Mutating a nanobody against an N-acetyltransferase domain-containing protein

The target was an N-acetyltransferase domain-containing protein, with this sequence: MNIRQVDEAIRLIPYYRNDAVSLAWYQDIEICRQVDNQEEPYDLDQLHRMYDYLCAHGQCYYIEYQGSLVGDVSLCEDGEVAIVIGKNYQNQGIGRRCIQAMIQLATEQALPAVKARIYRFNHRSRHLFESLGFIKIAEEWYQLDLPS

The starting nanobody, numbered sequentially rather than by an antibody scheme, was: EVQLVESGGGVVQPGGSLRLSCAASGFPFSSYAMHWVRQAPGKGPEWVSSIDAIGGYPLYADSVKGRFTISRDNSKNTLYLQMNSLRPEDTALYYCARTDRRPWYFGPGGGNFDYSSQGTLVTVSS

Computed backbone of the complex, before any changes:
């Protein structure tokens, strides 16, 4: 897995163990609720299970923004994309750029589609993904078909 | 509409085997972790086993570990539970369930499942 340059400000760095930085994003209860439908923050065991899963079934990257790690983004082999951006870096267009990079990665892998699970209360993510052309295909599921 | 339909229950002697199936429709099955839950007569639900959406990360309750095997065939939208070395205490109504939680969230205690099947009875008679 190689570093992916998204633009002048954003790189995607392949996952490596960095618990002090990454666990902090998952201490935000609102992030956990919005992204994972979970009322409690992650503990270290859950964090490791998540990254183990994402790395075993696809590509998982840290998002580096202007030299700082600010979140993670992943693309699974079945086309599922997921993203978490730390609270202080939200609403700066970072998420949009990283999802576009995952769409490009999925295209390079000849996947037929990209999909995301977006819980019904996560209105910000729903709006973002819809603006990128994703359409609702089932309750809490959004998909963008790709040229094959 | 989400549907989960299980089959494969019946009466079996101690030490015997059964294989349960759960056919899913109305949702993208391959994107959900799936679970088996059982309820013995007069008792509350007991989580039995879970499997992630891709099928590489099975989990088991201690009471069934080593005897039960969960699996899935995403091309057939079907979840399975192979139950070997059955004991009288395995007698229960078995049902499959879906959760809206992420695959890496595995919590014992029955969880918050959003859809369940009606159940198939397994009786292990001594």
């Amino acid at each position: 897995m190689n570093i992916r340059q998204v633009d002048e400000a954003i790189r995607l760095i392949p996952y490596y163990r960095n618990d002090a930085v990454s666990l902090a994003w998952y201490q935000d209860i609102e992030i956990c609720r919005q992204v994972d439908n979970q009322e409690e923050p992650y503990d270290l065991d859950q964090l490791h299970r998540m990254y183990d899963y994402l790395c075993a079934h696809g590509q998982c990257y840290y998002i580096e923004y202007q030299g700082s790690l600010v979140g993670d983004v992943s693309l699974c082999e079945d086309g599922e994309v997921a993203i978490v951006i730390g609270k202080n870096y939200q609403n700066q267009g970072i998420g949009r750029r990283c999802i576009q990079a995952m769409i490009q990665l999925a295209t390079e892998q000849a996947l037929p589609a990209v999909k995301a699970r977006i819980y019904r209360f996560n209105h910000r993510s729903r709006h973002l993904f819809e603006s990128l052309g994703f359409i609702k295909i089932a309750e809490e599921w959004y998909q963008l078909d790709l040229p094959s | 509409e989400v549907q989960l339909v299980e089959s494969g229950g019946g009466v079996v002697q101690p030490g015997g085997s059964l294989r349960l199936s759960c056919a899913a429709s109305g949702f993208p099955f391959s994107s959900y972790a799936m679970h088996w839950v059982r309820q013995a007569p007069g008792k509350g639900p007991e989580w039995v086993s879970s499997i992630d959406a891709i099928g590489g990360y099975p989990l088991y309750a201690d009471s069934v570990k080593g005897r039960f095997t969960i699996s899935r065939d995403n091309s057939k939208n079907t979840l399975y539970l192979q139950m070997n070395s059955l004991r009288p205490e395995d007698t229960a109504l078995y049902y499959c369930a879906r959760t809206d939680r992420r695959p890496w969230y595995f919590g014992p205690g029955g969880g918050n499942f959003d859809y369940s099947s009606q159940g198939t009875l397994v009786t292990v008679s001594s």

All structures and binding outcomes here were predicted by computation, and none came from an assay.

The first step was Y105->L. The binder's tyrosine rested against target Q38 and hydrogen bonded to E40. With the mutation, the predicted strength of binding grew. Leucine kept the contact with target Q38 and added Y42 and Q46, while the bond to E40 disappeared, as did one between binder D100 and target N37. A compact nonpolar side chain probably fitted this patch well enough to outweigh those losses. The L105 variant became the working design.

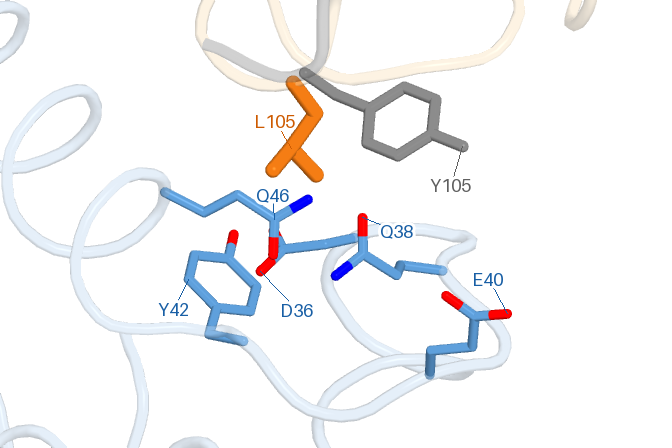
Y105->L beside target Q38, E40, Y42 and Q46, with the old side chain in gray, the new one in orange and target residues in blue. Only one of the repeated predictions is pictured each time, with dashes for its possible hydrogen bonds; the text goes by what most predictions agree on, which may be fewer bonds.

Next came G56->R, at a glycine with no stable contact to the target. Predicted affinity stood about level with that of the working design. The arginine formed a salt bridge with target E77, but several backbone hydrogen bonds shifted elsewhere. An exposed ion pair often gains little over the same charges sitting in water, which may have been the case here. Glycine stayed.

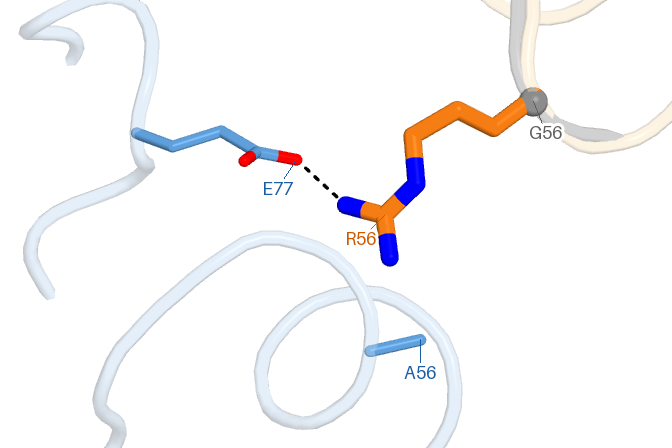
G56->R near target A56 and E77, with the old binder laid onto the new pose.

R101->S and L105->S were then made together. Binder R101 lay against target N37, hydrogen bonded to its backbone, and used its own backbone to bond to R117; binder L105 touched target Q38, Y42 and Q46. The bottom line was poorer predicted binding. S101 kept only the backbone bond to target R117, and S105 made a hydrogen bond to Q46 in place of the leucine's packing. The serines probably covered too little surface, though the cost could not be split between them. Neither was kept.

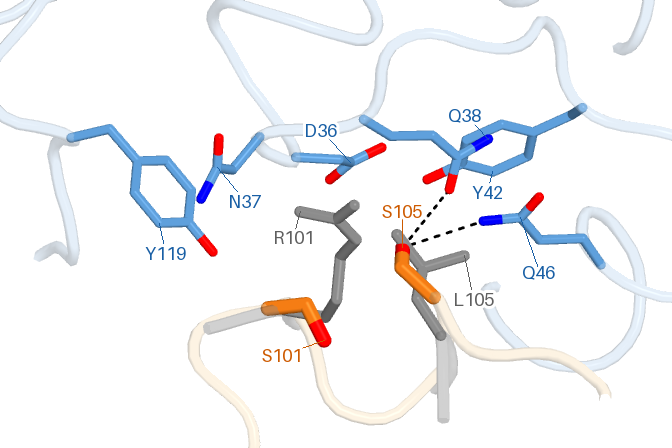
R101->S and L105->S with target N37, Q38, Y42 and Q46.

W104->Y changed a tryptophan that nestled among target Y42, R49, M50, Y53 and L54 and hydrogen bonded to Y42. Computed against the working design, the outcome was negative for binding. Tyrosine retained a backbone bond to target R49 and packing with M50 and Y53, but no longer reached Y42 or L54. This largely hydrophobic pocket seemed to need the broader indole ring and its NH donor, so tryptophan remained.

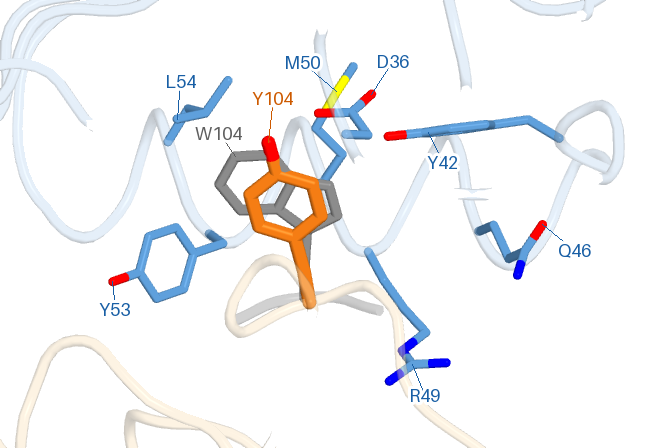
W104->Y among target Y42, R49, M50, Y53 and L54.

D100->L replaced an aspartate whose backbone hydrogen bonded to target N37. Benchmarked against the working design, the variant ranked far lower for predicted binding and was dropped. The nanobody could no longer be placed reliably on the target. A backbone contact alone did not explain this, since leucine has the same backbone; the aspartate may have helped shape the loop or complemented the nearby target R117.

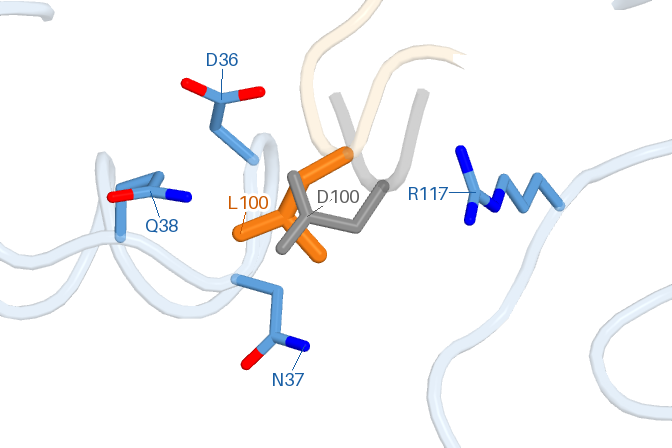
D100->L near target D36, N37, Q38 and R117.

The following step was R102->W. The arginine formed salt bridges with target D36 and E80, lay along D36, and hydrogen bonded to the backbones of V35 and R117. The expected strength of binding shrank sharply, and no trustworthy bound arrangement emerged. Tryptophan has neither the positive charge nor the spread of hydrogen bond donors that this acidic site appeared to require. Arginine was retained.

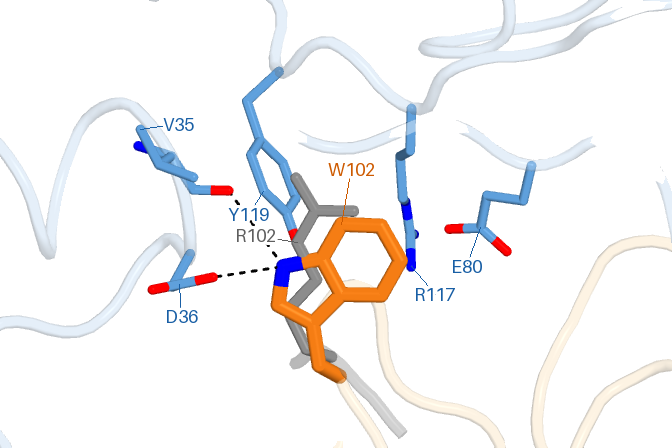
R102->W with target V35, D36, E80 and R117.

D100->A was paired with P108->D. The aspartate had its backbone bond to target N37, while the proline made no lasting contact. Modelled affinity stood far below that of the working design, and the complex was too uncertain to read contacts from. The result fitted the earlier suggestion that binder D100 mattered, but trading a rigid proline for a charge could also have disturbed the loop. Both mutations were discarded.

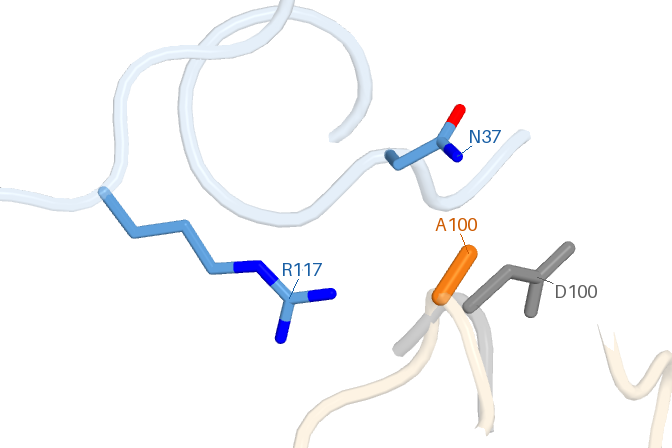
D100->A beside target N37 and R117.

Another pair was Y32->V with L105->H. Binder Y32 leaned on target R117 and W141 and hydrogen bonded to W141, and L105 sat against Q38, Y42 and Q46. On balance, predicted binding was essentially unaffected. Valine only grazed target W141, whereas histidine hydrogen bonded to D36, Q38 and Q46. Binder D114 gained a salt bridge to target R117, while binder R102 lost its bridge to D36 and W104 lost its hold on R49. Gains and losses plausibly cancelled, and the working design did not change.

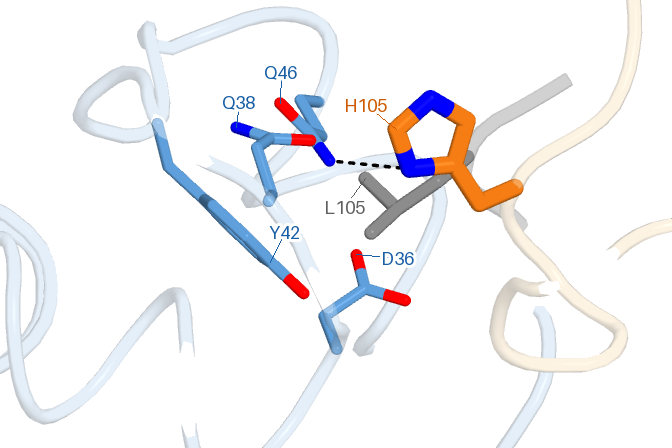
L105->H with target D36, Q38, Y42 and Q46.

P28->L altered a proline that rested on target W141. Compared with the working design, the computed outcome was flat. Leucine touched the same tryptophan, and elsewhere binder R101 moved from target N37 to Q38. One nonpolar contact had apparently replaced another of similar worth, and the mutation was not adopted at this step.

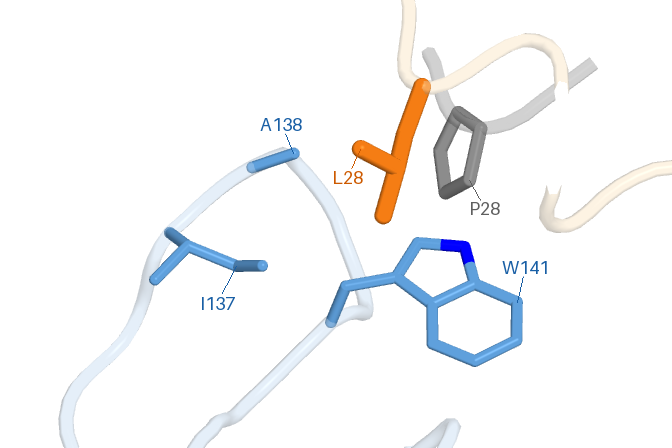
P28->L near target I137, A138 and W141.

Y32->V was then tried alone, removing the ring that lay against target R117 and W141 along with the hydrogen bond to W141. It ranked far lower than the working design for predicted binding, with no dependable placement on the target, so tyrosine stayed. Because the same mutation had been tolerated alongside L105->H, the histidine seemed to have compensated, perhaps through its hydrogen bonds. A neutral double mutation can conceal a very costly single one.

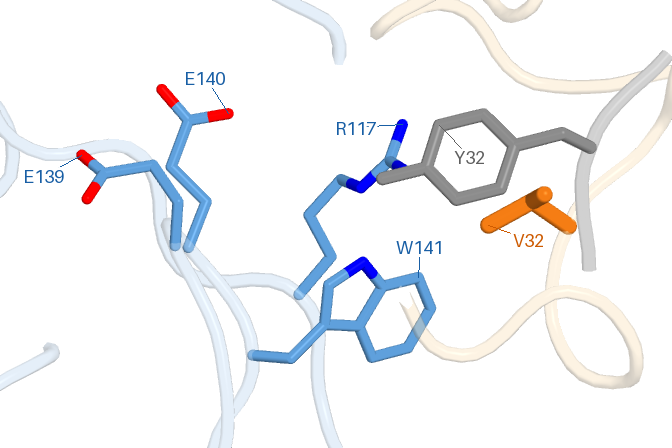
Y32->V with target R117, E139, E140 and W141.

P28->L returned in combination with A53->P. The proline at 28 contacted target W141, and the alanine at 53 only brushed target Y53. For this variant, the modelled strength of binding grew. L28 now touched target A138 as well as W141, while P53 remained at the fringe of Y53. Since P28->L alone had been neutral, the gain pointed to A53->P or to the two acting together. The contacts at 53 offered no explanation, though proline may have stiffened its loop in a useful shape. Both mutations entered the working design.

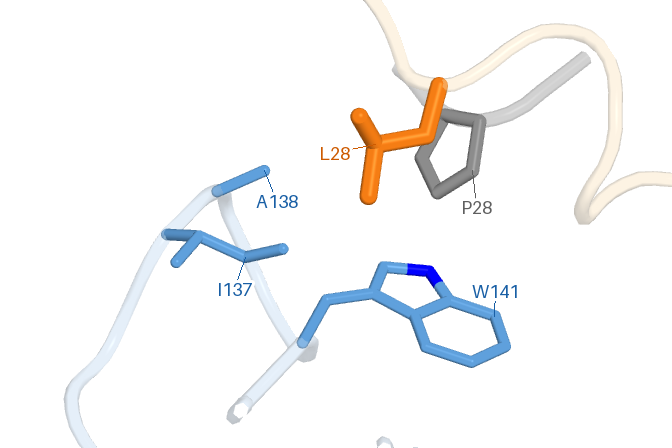
P28->L alongside target I137, A138 and W141.

D52->Y exchanged an aspartate that sat against target Y53. Expected affinity afterward stood roughly level with that of the working design. The new tyrosine met the same target residue and found no other partner, so its extra bulk apparently bought nothing. Aspartate was kept.

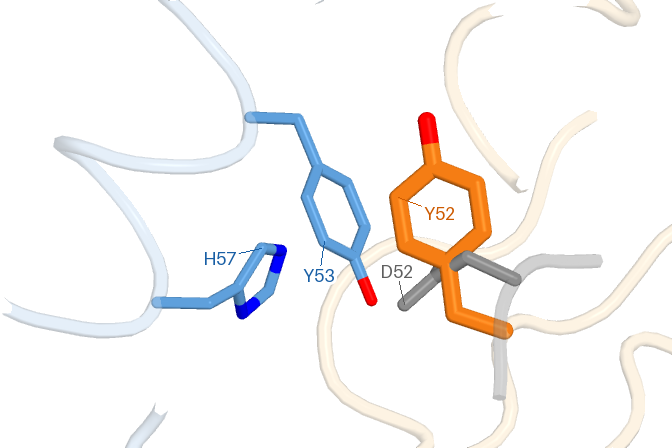
D52->Y beside target Y53 and H57.

R101->D reversed the charge of a residue that, by this point, hydrogen bonded to target Q38. The upshot was improved predicted binding. The aspartate had no persistent target contact; elsewhere, binder D52 gained a hydrogen bond to target Y53 and binder D100 lost a backbone bond to Y119. These contacts did not clearly account for the gain, which may have come indirectly from loop shape or charge balance. D101 was carried forward.

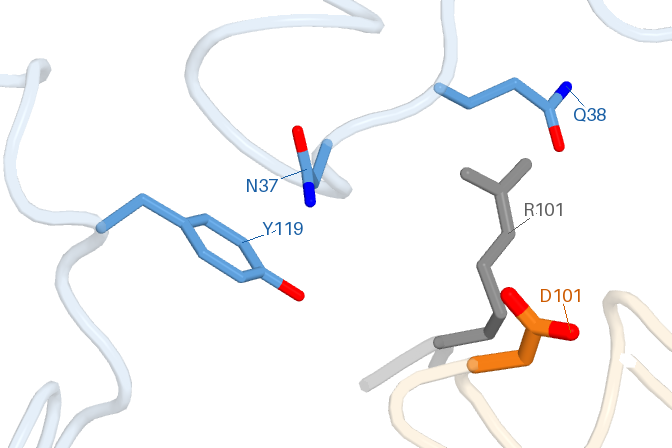
R101->D near target N37, Q38 and Y119.

I54->A shortened a side chain that lay across target H57, E77 and D78. Computed against the working design, the outcome was strongly negative for binding. Alanine held none of those contacts, and the bond from binder D52 to target Y53 and the contact of binder L105 with target D36 also vanished. Isoleucine probably braced this side of the interface, since even charged residues offer carbon atoms to pack against. It stayed in place.

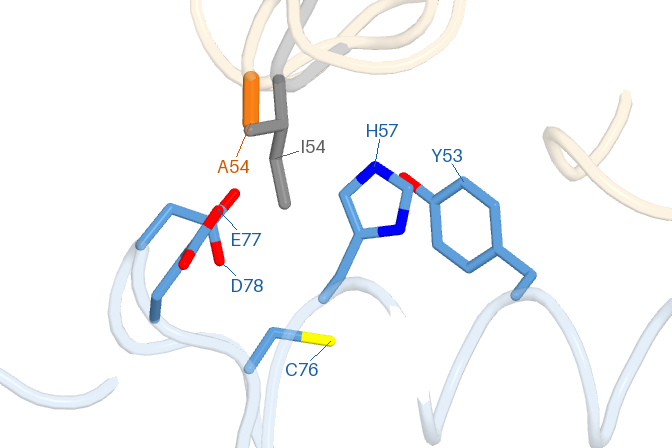
I54->A with target Y53, H57, E77 and D78.

P53->E was combined with R102->D. The proline made only glancing contact with target Y53, while the arginine bridged to target D36 and E80, bonded to the V35 backbone and lay against D36 and R117. Set against the working design, the variant ranked far lower for predicted binding and gave no credible complex. Repulsion between the new aspartate and the target's acidic pair was a likely cause, consistent with R102->W, although the glutamate may have contributed. Neither mutation was taken up.

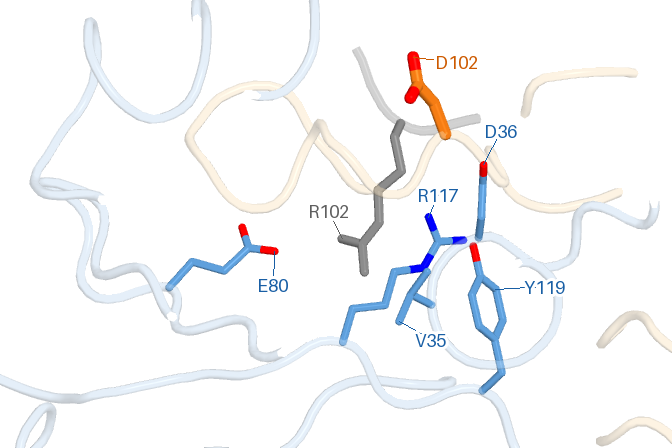
R102->D among target V35, D36, E80 and R117.

The best design overall carried P28->L, A53->P, R101->D and Y105->L. Its predicted binding was far better than that of the starting nanobody, and its interface was modelled with confidence. Its sequence was: EVQLVESGGGVVQPGGSLRLSCAASGFLFSSYAMHWVRQAPGKGPEWVSSIDPIGGYPLYADSVKGRFTISRDNSKNTLYLQMNSLRPEDTALYYCARTDDRPWLFGPGGGNFDYSSQGTLVTVSS

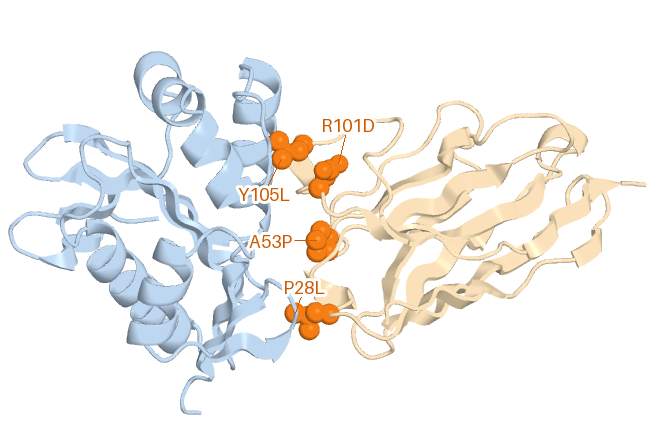
The whole final complex, with the target in pale blue, the binder in pale orange and the side chains that differ from the start as orange spheres.

Taken together, the predictions favored a binder built around R102, W104, Y32 and I54. Position 102 called for a positive, hydrogen-bonding side chain facing target D36 and E80, and 104 for a large aromatic ring among target Y42, R49, M50, Y53 and L54. Tyrosine suited 32, against target R117 and W141, and a bulky aliphatic residue suited 54, across target H57, E77 and D78. Binder D100 was also worth preserving, and in the final model it formed a salt bridge with target R117.

Around that core, the predictions favored leucine at 105 against target D36, Q38 and Y42, with histidine a possible alternative seen only in a double mutant. They also favored leucine at 28, over target I137, A138 and W141, when paired with proline at 53, and aspartate over arginine at 101 despite its lack of direct contact. They argued against removing the charge at 100 or 102, shrinking 54 or 104, shrinking 32 on its own, or putting serine at both 101 and 105. An added salt bridge from 56 or a ring at 52 brought no predicted benefit.